Designing a minibinder against a putative pre-16S rRNA nuclease

A proline lodged in a strand is the most distinctive residue of this site, which is otherwise largely helical. The target is a putative pre-16S rRNA nuclease from an Acidimicrobiia bacterium, possibly just one domain of it. Every structure and outcome here is computed, and none has experimental support.

Target: MMGRLMGIDYGTKRVGIALSDPTHLIASPLMVCDRETAIDVIAGAVRAHDVESIVIGMPTSLSGEDGPSAAAARAFASEVANTTGLTVEVEDERFTSVLAERSMIESGTKRSDRRKSLDGVAAALILQSYLDRQ

Starting design: DDDDDRDFRRFLEALLEFFEKQLEKLRRKIREQGDKASPELYRALETVREIIRTIRDELEEDQ

Computed backbone of the complex, before any changes:
């Protein structure tokens, strides 16, 4: 009986969350929440969806101009691990999600309603990249 | 503005290609498992199909 994996897209204002299926084949978006409440939301989702481990996207210094610094993302990952008791793995966002994140940021103000329909996709891309490497 | 629209369409097209590949991977997994394919695989299949439909609808609305 396998638990799901959770993917996390750590942003400056918002945190994206995705889940895998229990066989760890496909990641799909779950939700987006405010950074300030994200730890509580993640802890609740971990219990509600029987999550067994977490993957967080980690920007590198070369690609993180519009995202949070790697130090902030590492601190967040540590807080998630402490709160949930789960292993938190790191996935390099730069080569998997750069196109998606850049395009979403560049078109955000003009297409805010359409961006909400795609909430959590960056987290799903992060998690899927991790799943595909296993 | 026009560059933003073009970049957003490219983003959606890249996402569509990504999820279409995931759909095919999922279909293959279900075929391989046959009668043993879990309900969760079928739920994942439906979720991916809905994402693809949403992306295609977004691409058509920009026409």

The 63-residue binder has two helices and initially no reliable pose. Each mutant is made from, and compared with, the best design so far.

1. We begin with p.Asp7Glu in the binder's first helix, where no contacts can yet be assigned. The bottom line is that predicted binding is unaffected. The longer acid leaves the pose unresolved and is not kept.

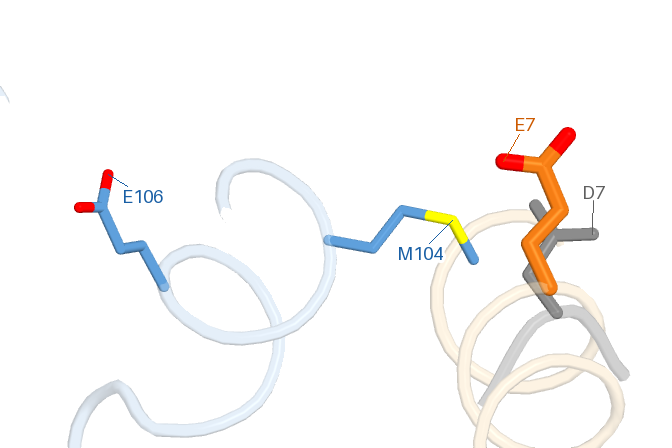
Close-up of p.Asp7Glu with target Met104 and Glu106, showing the old side chain in gray, the new in orange and target residues in blue. These views use one predicted model apiece and draw its polar contacts as dashes; the discussion ignores those that don't recur across predictions.

2. Next, p.Arg10Leu/p.Glu40Arg/p.Ile51Ala/p.Glu61Asp alters both helices, at positions with no known partners. This mutant is predicted to be a worse binder. It too lacks a dependable pose, so contacts offer no explanation.

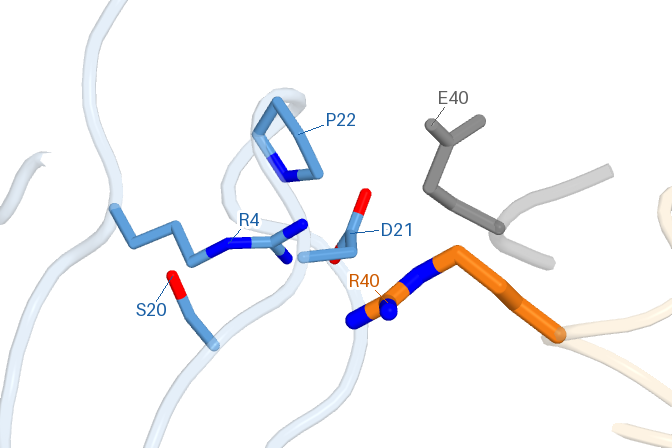
Close-up of p.Glu40Arg with target Arg4, Ser20, Asp21 and Pro22.

3. The substitution p.Thr47Ala trims a second-helix residue whose contacts are unknown. According to the model, it leaves binding about the same. The placement stays uncertain, and threonine remains.

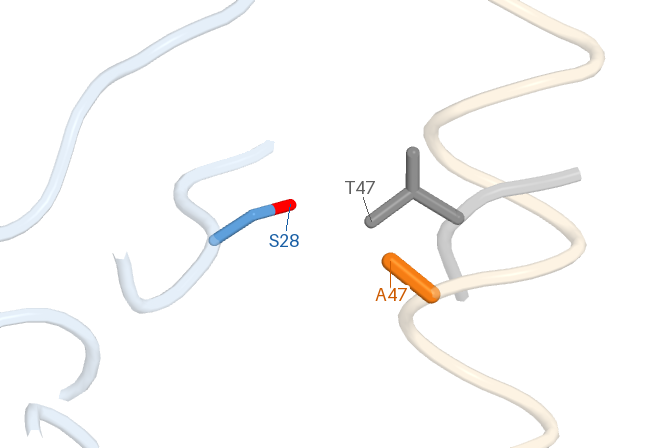
Close-up of p.Thr47Ala with target Ser28.

4. Near the binder's N-terminus, p.Asp5Glu lengthens another acid without assigned partners. With it in place, predicted binding is about as before. No clear pose emerges, and we keep the starting design.

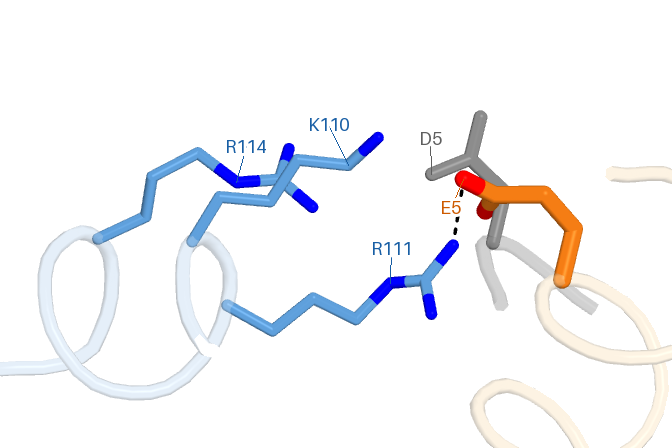
Close-up of p.Asp5Glu with target Lys110, Arg111 and Arg114.

5. In the first helix, p.Phe11Tyr adds a hydroxyl to a ring with no established contacts. The mutant is predicted to bind more tightly and becomes the best design so far. A credible pose appears, with Tyr11 grazing target Ala122. The hydroxyl may favor one placement, though so light a contact hardly explains the gain.

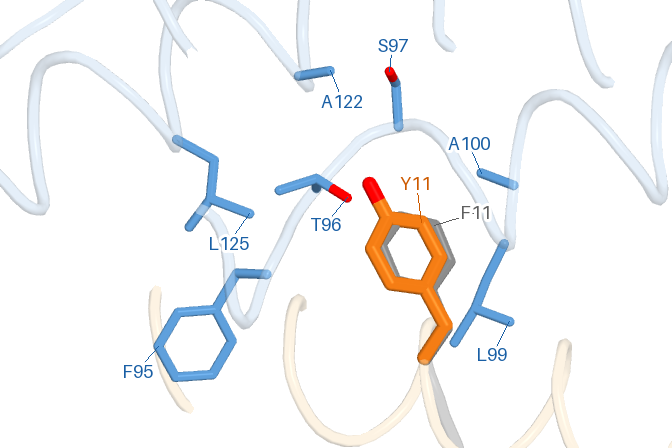
Close-up of p.Phe11Tyr with target Phe95, Thr96, Ser97, Leu99, Ala100, Ala122 and Leu125, the old binder laid onto the new pose.

6. In p.Tyr11Glu/p.Thr54Gln, we replace that tyrosine and a second-helix threonine resting on target Leu118. Predicted affinity probably sinks below that of the best design so far. The pose dissolves. Both newcomers may be too polar for their nonpolar neighbors, but their effects cannot be separated.

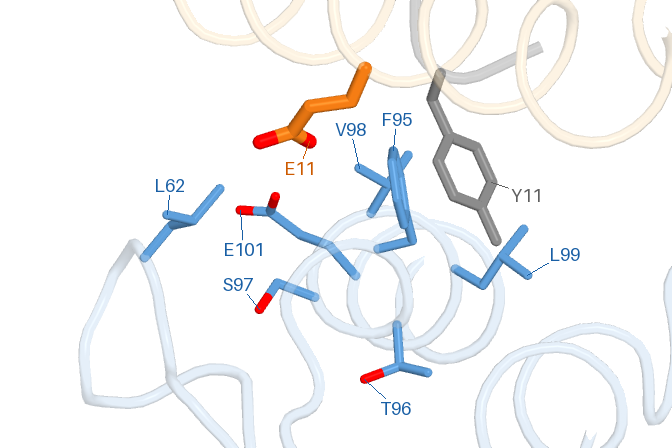
Close-up of p.Tyr11Glu with target Leu62, Phe95, Thr96, Ser97, Val98, Leu99 and Glu101.

7. Consider p.Phe8Leu/p.Glu40Asp. Binder Phe8 has no lasting partner, and Glu40, in the second helix, brushes target Pro22. On balance, predicted binding is unaffected. Leu8 packs against target Arg115, while Asp40 meets target Pro22 but lies near the like charge of target Asp21. Repulsion may offset the packing, and neither substitution is kept.

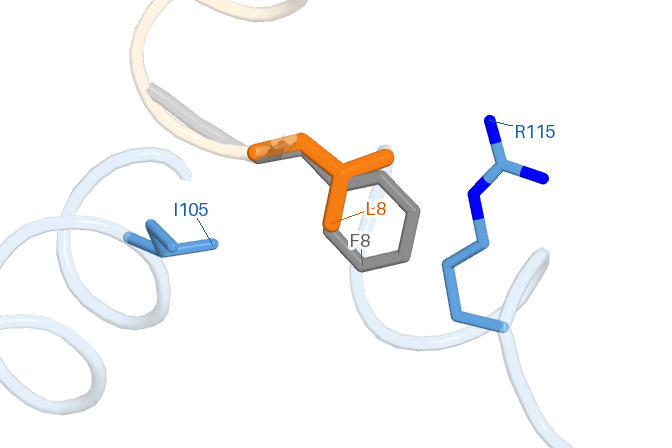
Close-up of p.Phe8Leu with target Ile105 and Arg115, the old binder laid onto the new pose.

8. The pair p.Phe8Tyr/p.Phe18Tyr changes the unengaged Phe8 and a first-helix ring lying on target Leu125 and Gln128. The mutant is modelled as an equally good binder and is set aside. Tyr8 reaches target Arg111 and Arg114. Tyr18 keeps the old partners, adds target Val98 and hydrogen-bonds to target Asp132. The cost of stripping water from polar groups may cancel these additions.

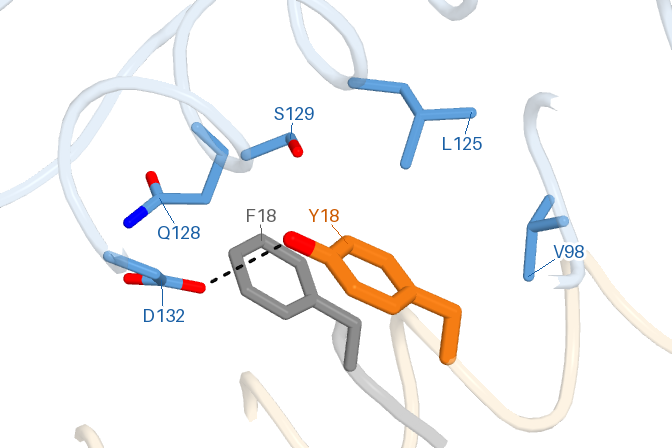
Close-up of p.Phe18Tyr with target Val98, Leu125, Gln128, Ser129 and Asp132.

9. With p.Glu40Pro, we replace the acid that brushes target Pro22. According to the model, this increases binding, and it is carried forward. Pro40 lightly touches Thr23 and Leu25 in a target loop, while binder Leu15 leaves target Leu125. Proline may steady the start of the second helix, and it removes a negative charge near target Asp21.

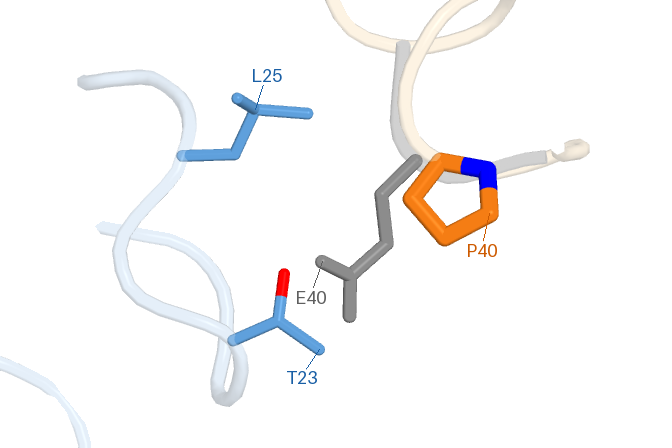
Close-up of p.Glu40Pro with target Thr23 and Leu25, the old binder laid onto the new pose.

10. The substitution p.Phe18Gln removes the ring covering target Leu125 and Gln128. With it in place, predicted binding is weaker. Gln18 contacts target Phe95 and Leu125. Binder Thr54 and Glu58 gain packing on target Leu118 and Arg115 respectively, but binder Leu12 leaves Leu118 and binder Gln22 loses its hydrogen bond to target Asp132. A flexible amide probably seats the helix less well than an aromatic ring.

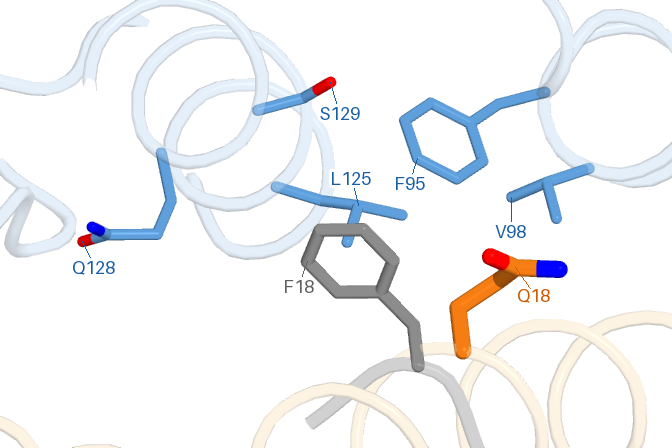
Close-up of p.Phe18Gln with target Phe95, Val98, Leu125, Gln128 and Ser129.

11. In p.Phe18Leu/p.Ile55Leu, the same ring changes along with a second-helix isoleucine that skims target Leu118 and Val121. The mutant is predicted to bind far less tightly. No reliable pose survives. Both replacements are hydrophobic, so shape presumably matters, although either could be responsible.

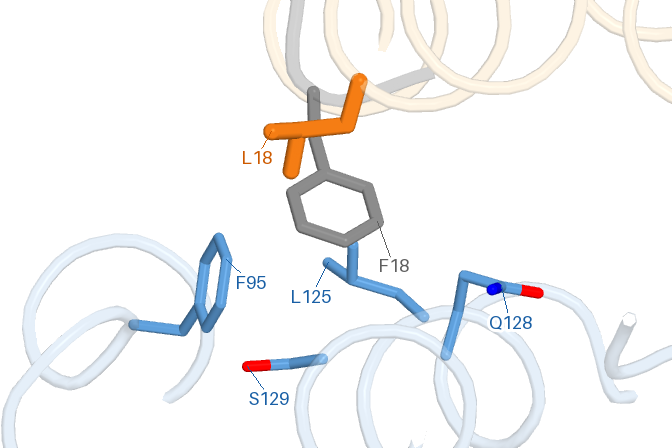
Close-up of p.Phe18Leu with target Phe95, Leu125, Gln128 and Ser129.

12. Now p.Arg10Ala shortens a first-helix arginine that forms a salt bridge with target Glu101. Predicted affinity probably falls. Alanine only just reaches Glu101 and cannot pair with its charge, which likely accounts for the loss.

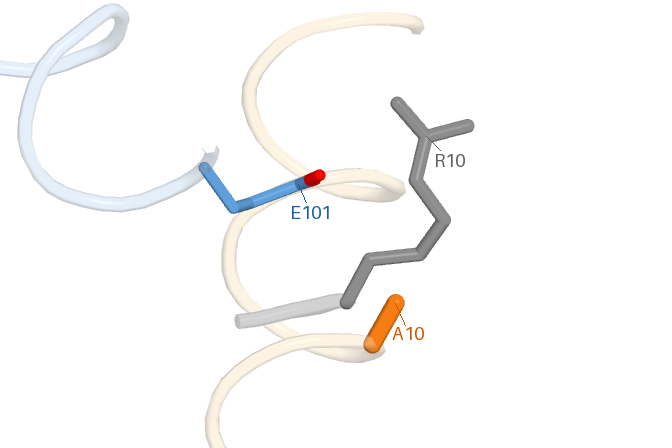
Close-up of p.Arg10Ala with target Glu101.

13. Near the binder's C-terminus, p.Glu61Asn neutralizes an acid in glancing contact with target Arg114. The net result is no change in predicted binding. Asn61 finds no steady partner, suggesting that the old contact matters little. Glutamate stays.

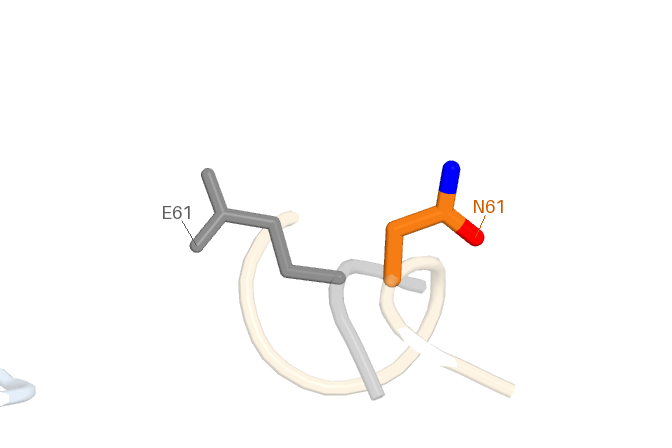
Close-up of p.Glu61Asn, with no target residue near enough to be drawn.

14. The pair p.Ala44Gly/p.Ile51Val shrinks two second-helix residues. Ala44 sits on target Leu25 and Ile26, and Ile51 on target Val121 and the strand proline, Pro29. The mutant is predicted to be as good a binder, and is not adopted. Gly44 only grazes Ile26, and Val51 retains just Pro29. Binder Leu26 now meets target Ile26, perhaps compensating.

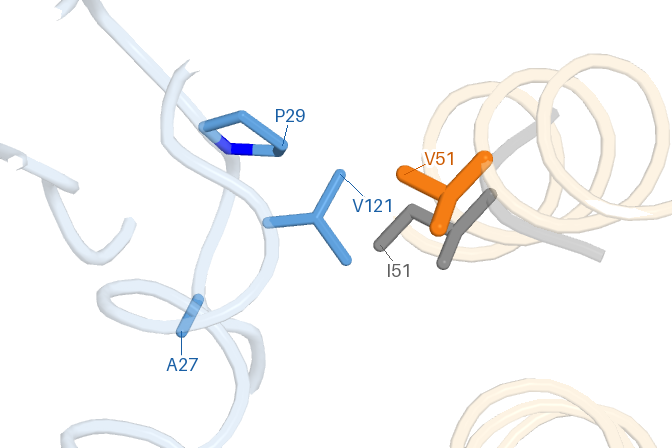
Close-up of p.Ile51Val with target Ala27, Pro29 and Val121.

15. Next comes p.Tyr11Lys, at a ring that by now lies against target Val98, Glu101 and Arg102. According to the model, it greatly decreases binding. The pose is lost. Lysine lacks the flat packing face and may be repelled by Arg102. Since phenylalanine also gives no clear pose, both ring and hydroxyl seem to matter.

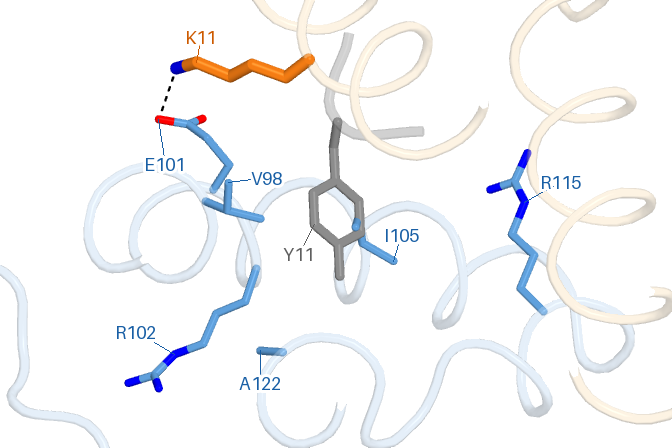
Close-up of p.Tyr11Lys with target Val98, Glu101, Arg102, Ile105, Arg115 and Ala122.

16. The substitution p.Thr54Ile changes a residue now in faint contact with target Ser117 and Leu118. With it in place, predicted binding is stronger, and we keep it. Ile54 packs against both, although binder Asp62 loses a salt bridge to target Arg114. The larger nonpolar side chain probably covers Leu118 better.

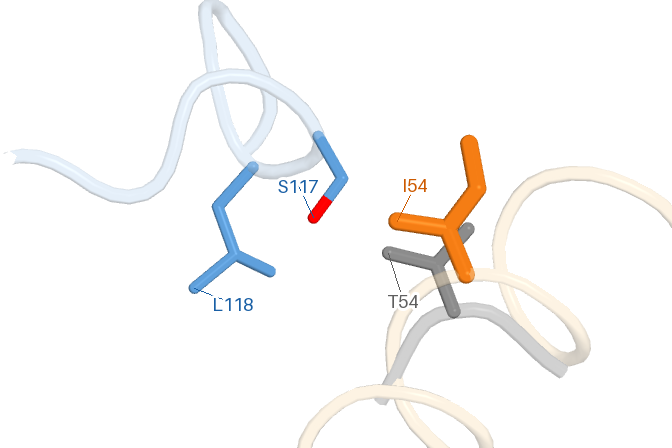
Close-up of p.Thr54Ile with target Ser117 and Leu118.

17. In p.Phe18Met/p.Gln22Leu, we replace the ring on target Leu125 and Gln128, plus a glutamine that lies on Gln128 and hydrogen-bonds to target Asp132. The mutant is predicted to bind much less tightly. Met18 keeps only Leu125, and Leu22 only Gln128. Binder Asp7, Phe19 and Thr47 also part from target Ile105, Ala124 and Ser28, respectively. Losing ring and hydrogen bond together apparently loosens the wider interface.

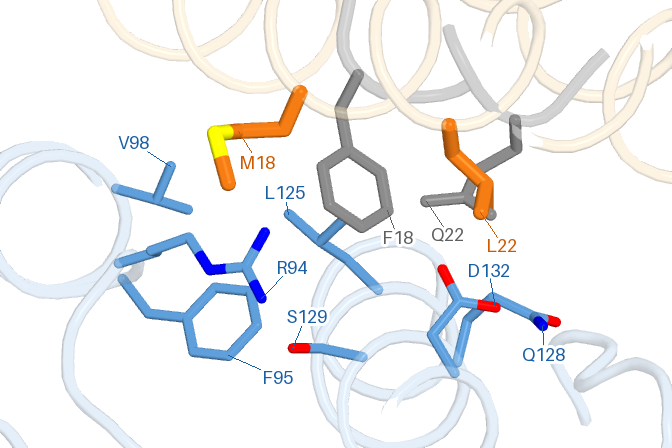
Close-up of p.Phe18Met/p.Gln22Leu with target Arg94, Phe95, Val98, Leu125, Gln128, Ser129 and Asp132.

18. The set p.Asp7Glu/p.Leu12Ala/p.Ala14Gly/p.Arg27Glu lies in the first helix. Asp7 contacts target Ile105, Leu12 target Leu118 and Ala14 target Val98, while Arg27 has no regular partner. Predicted affinity probably rises, and all four are carried forward. Glu7 keeps Ile105, Ala12 and Gly14 barely reach their partners, and Glu27 stays free. Binder Tyr11 trades packing on Ile105 for a hydrogen bond to target Arg102, while binder Leu15 gains Leu118 and binder Ile51 gains target Ser28. Smaller side chains may let the helix resettle, but no single substitution can be credited.

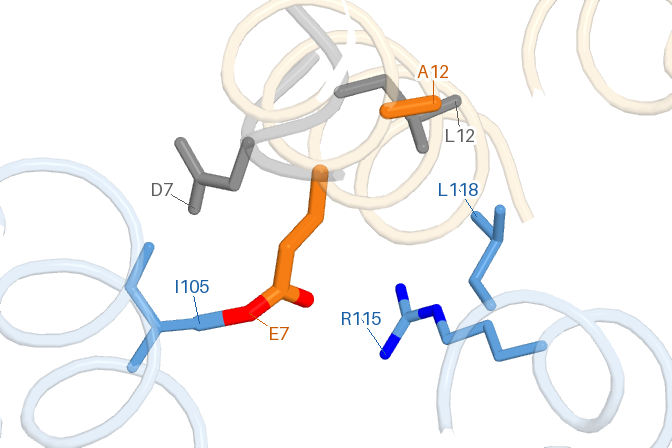
Close-up of p.Asp7Glu/p.Leu12Ala with target Ile105, Arg115 and Leu118.

19. Also in the first helix is p.Phe19Tyr/p.Leu26Phe. Binder Phe19 lies on target Val121, Ala124 and Leu125, and binder Leu26 has no steady contact. The bottom line is improved predicted binding, so both are kept. Tyr19 holds Val121 and Leu125 and hydrogen-bonds to the latter's backbone, while Phe26 covers target Leu25 and Ile26. Binder Leu15, Val48 and Ile51 lose target Val121, Ile26 and Ser28, respectively. The new bond, the loop packing or both may outweigh those losses.

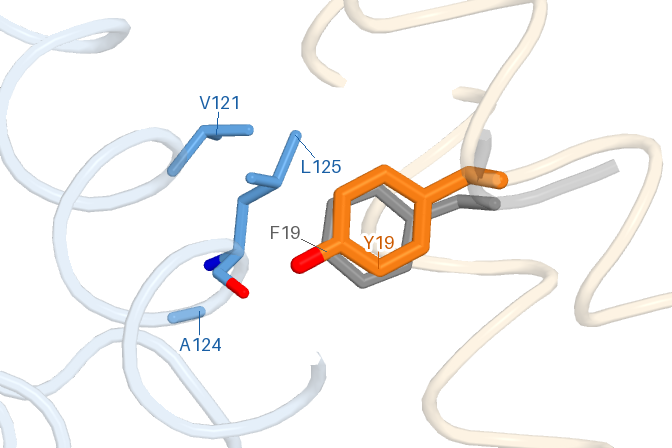
Close-up of p.Phe19Tyr with target Val121, Ala124 and Leu125.

This last mutant is the overall best, with a confidently modelled interface and far better predicted binding than the start.

Final design: DDDDDREFRRYAEGLLEFYEKQLEKFERKIREQGDKASPPLYRALETVREIIRIIRDELEEDQ

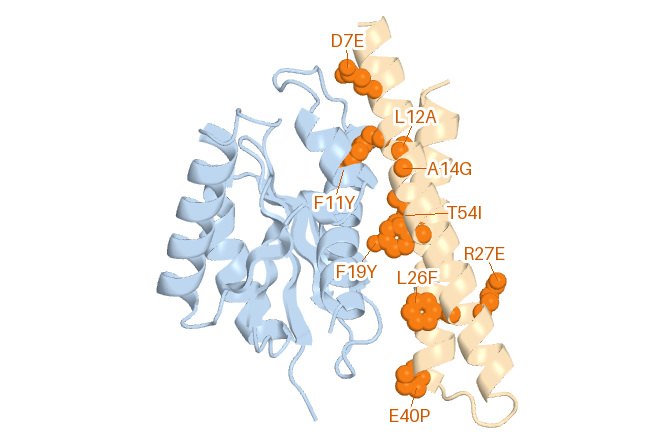
The whole final complex, with the target in pale blue, the binder in pale orange and side chains that differ from the start as orange spheres.

What does this target want? The predictions favor aromatic and aliphatic cover for its helical Val98, Leu118, Val121 and Leu125. On the binder, that means tyrosine at 11, hydrogen-bonded to target Arg102, and an aromatic ring at 18, supported by Phe8, Leu15 and Ile55. Isoleucine is favored over threonine at 54, although it is not among the final model's main contacts. Tyr19 and Phe26, tested only together, add a backbone hydrogen bond and cover for the target's Leu25 and Ile26 loop. Proline suits binder position 40, and binder Ile51 rests on target Pro29.

Around this core, the models favor complementary polar groups, most clearly binder Arg10 against target Glu101. Binder Gln22 and Lys25 engage target Asp132, binder Asp1 pairs with target Lys110, and binder Glu58 hydrogen-bonds to target Ser117. The predictions argue against a charge at binder position 11, a nonaromatic residue at 18, and giving up the salt bridge at 10.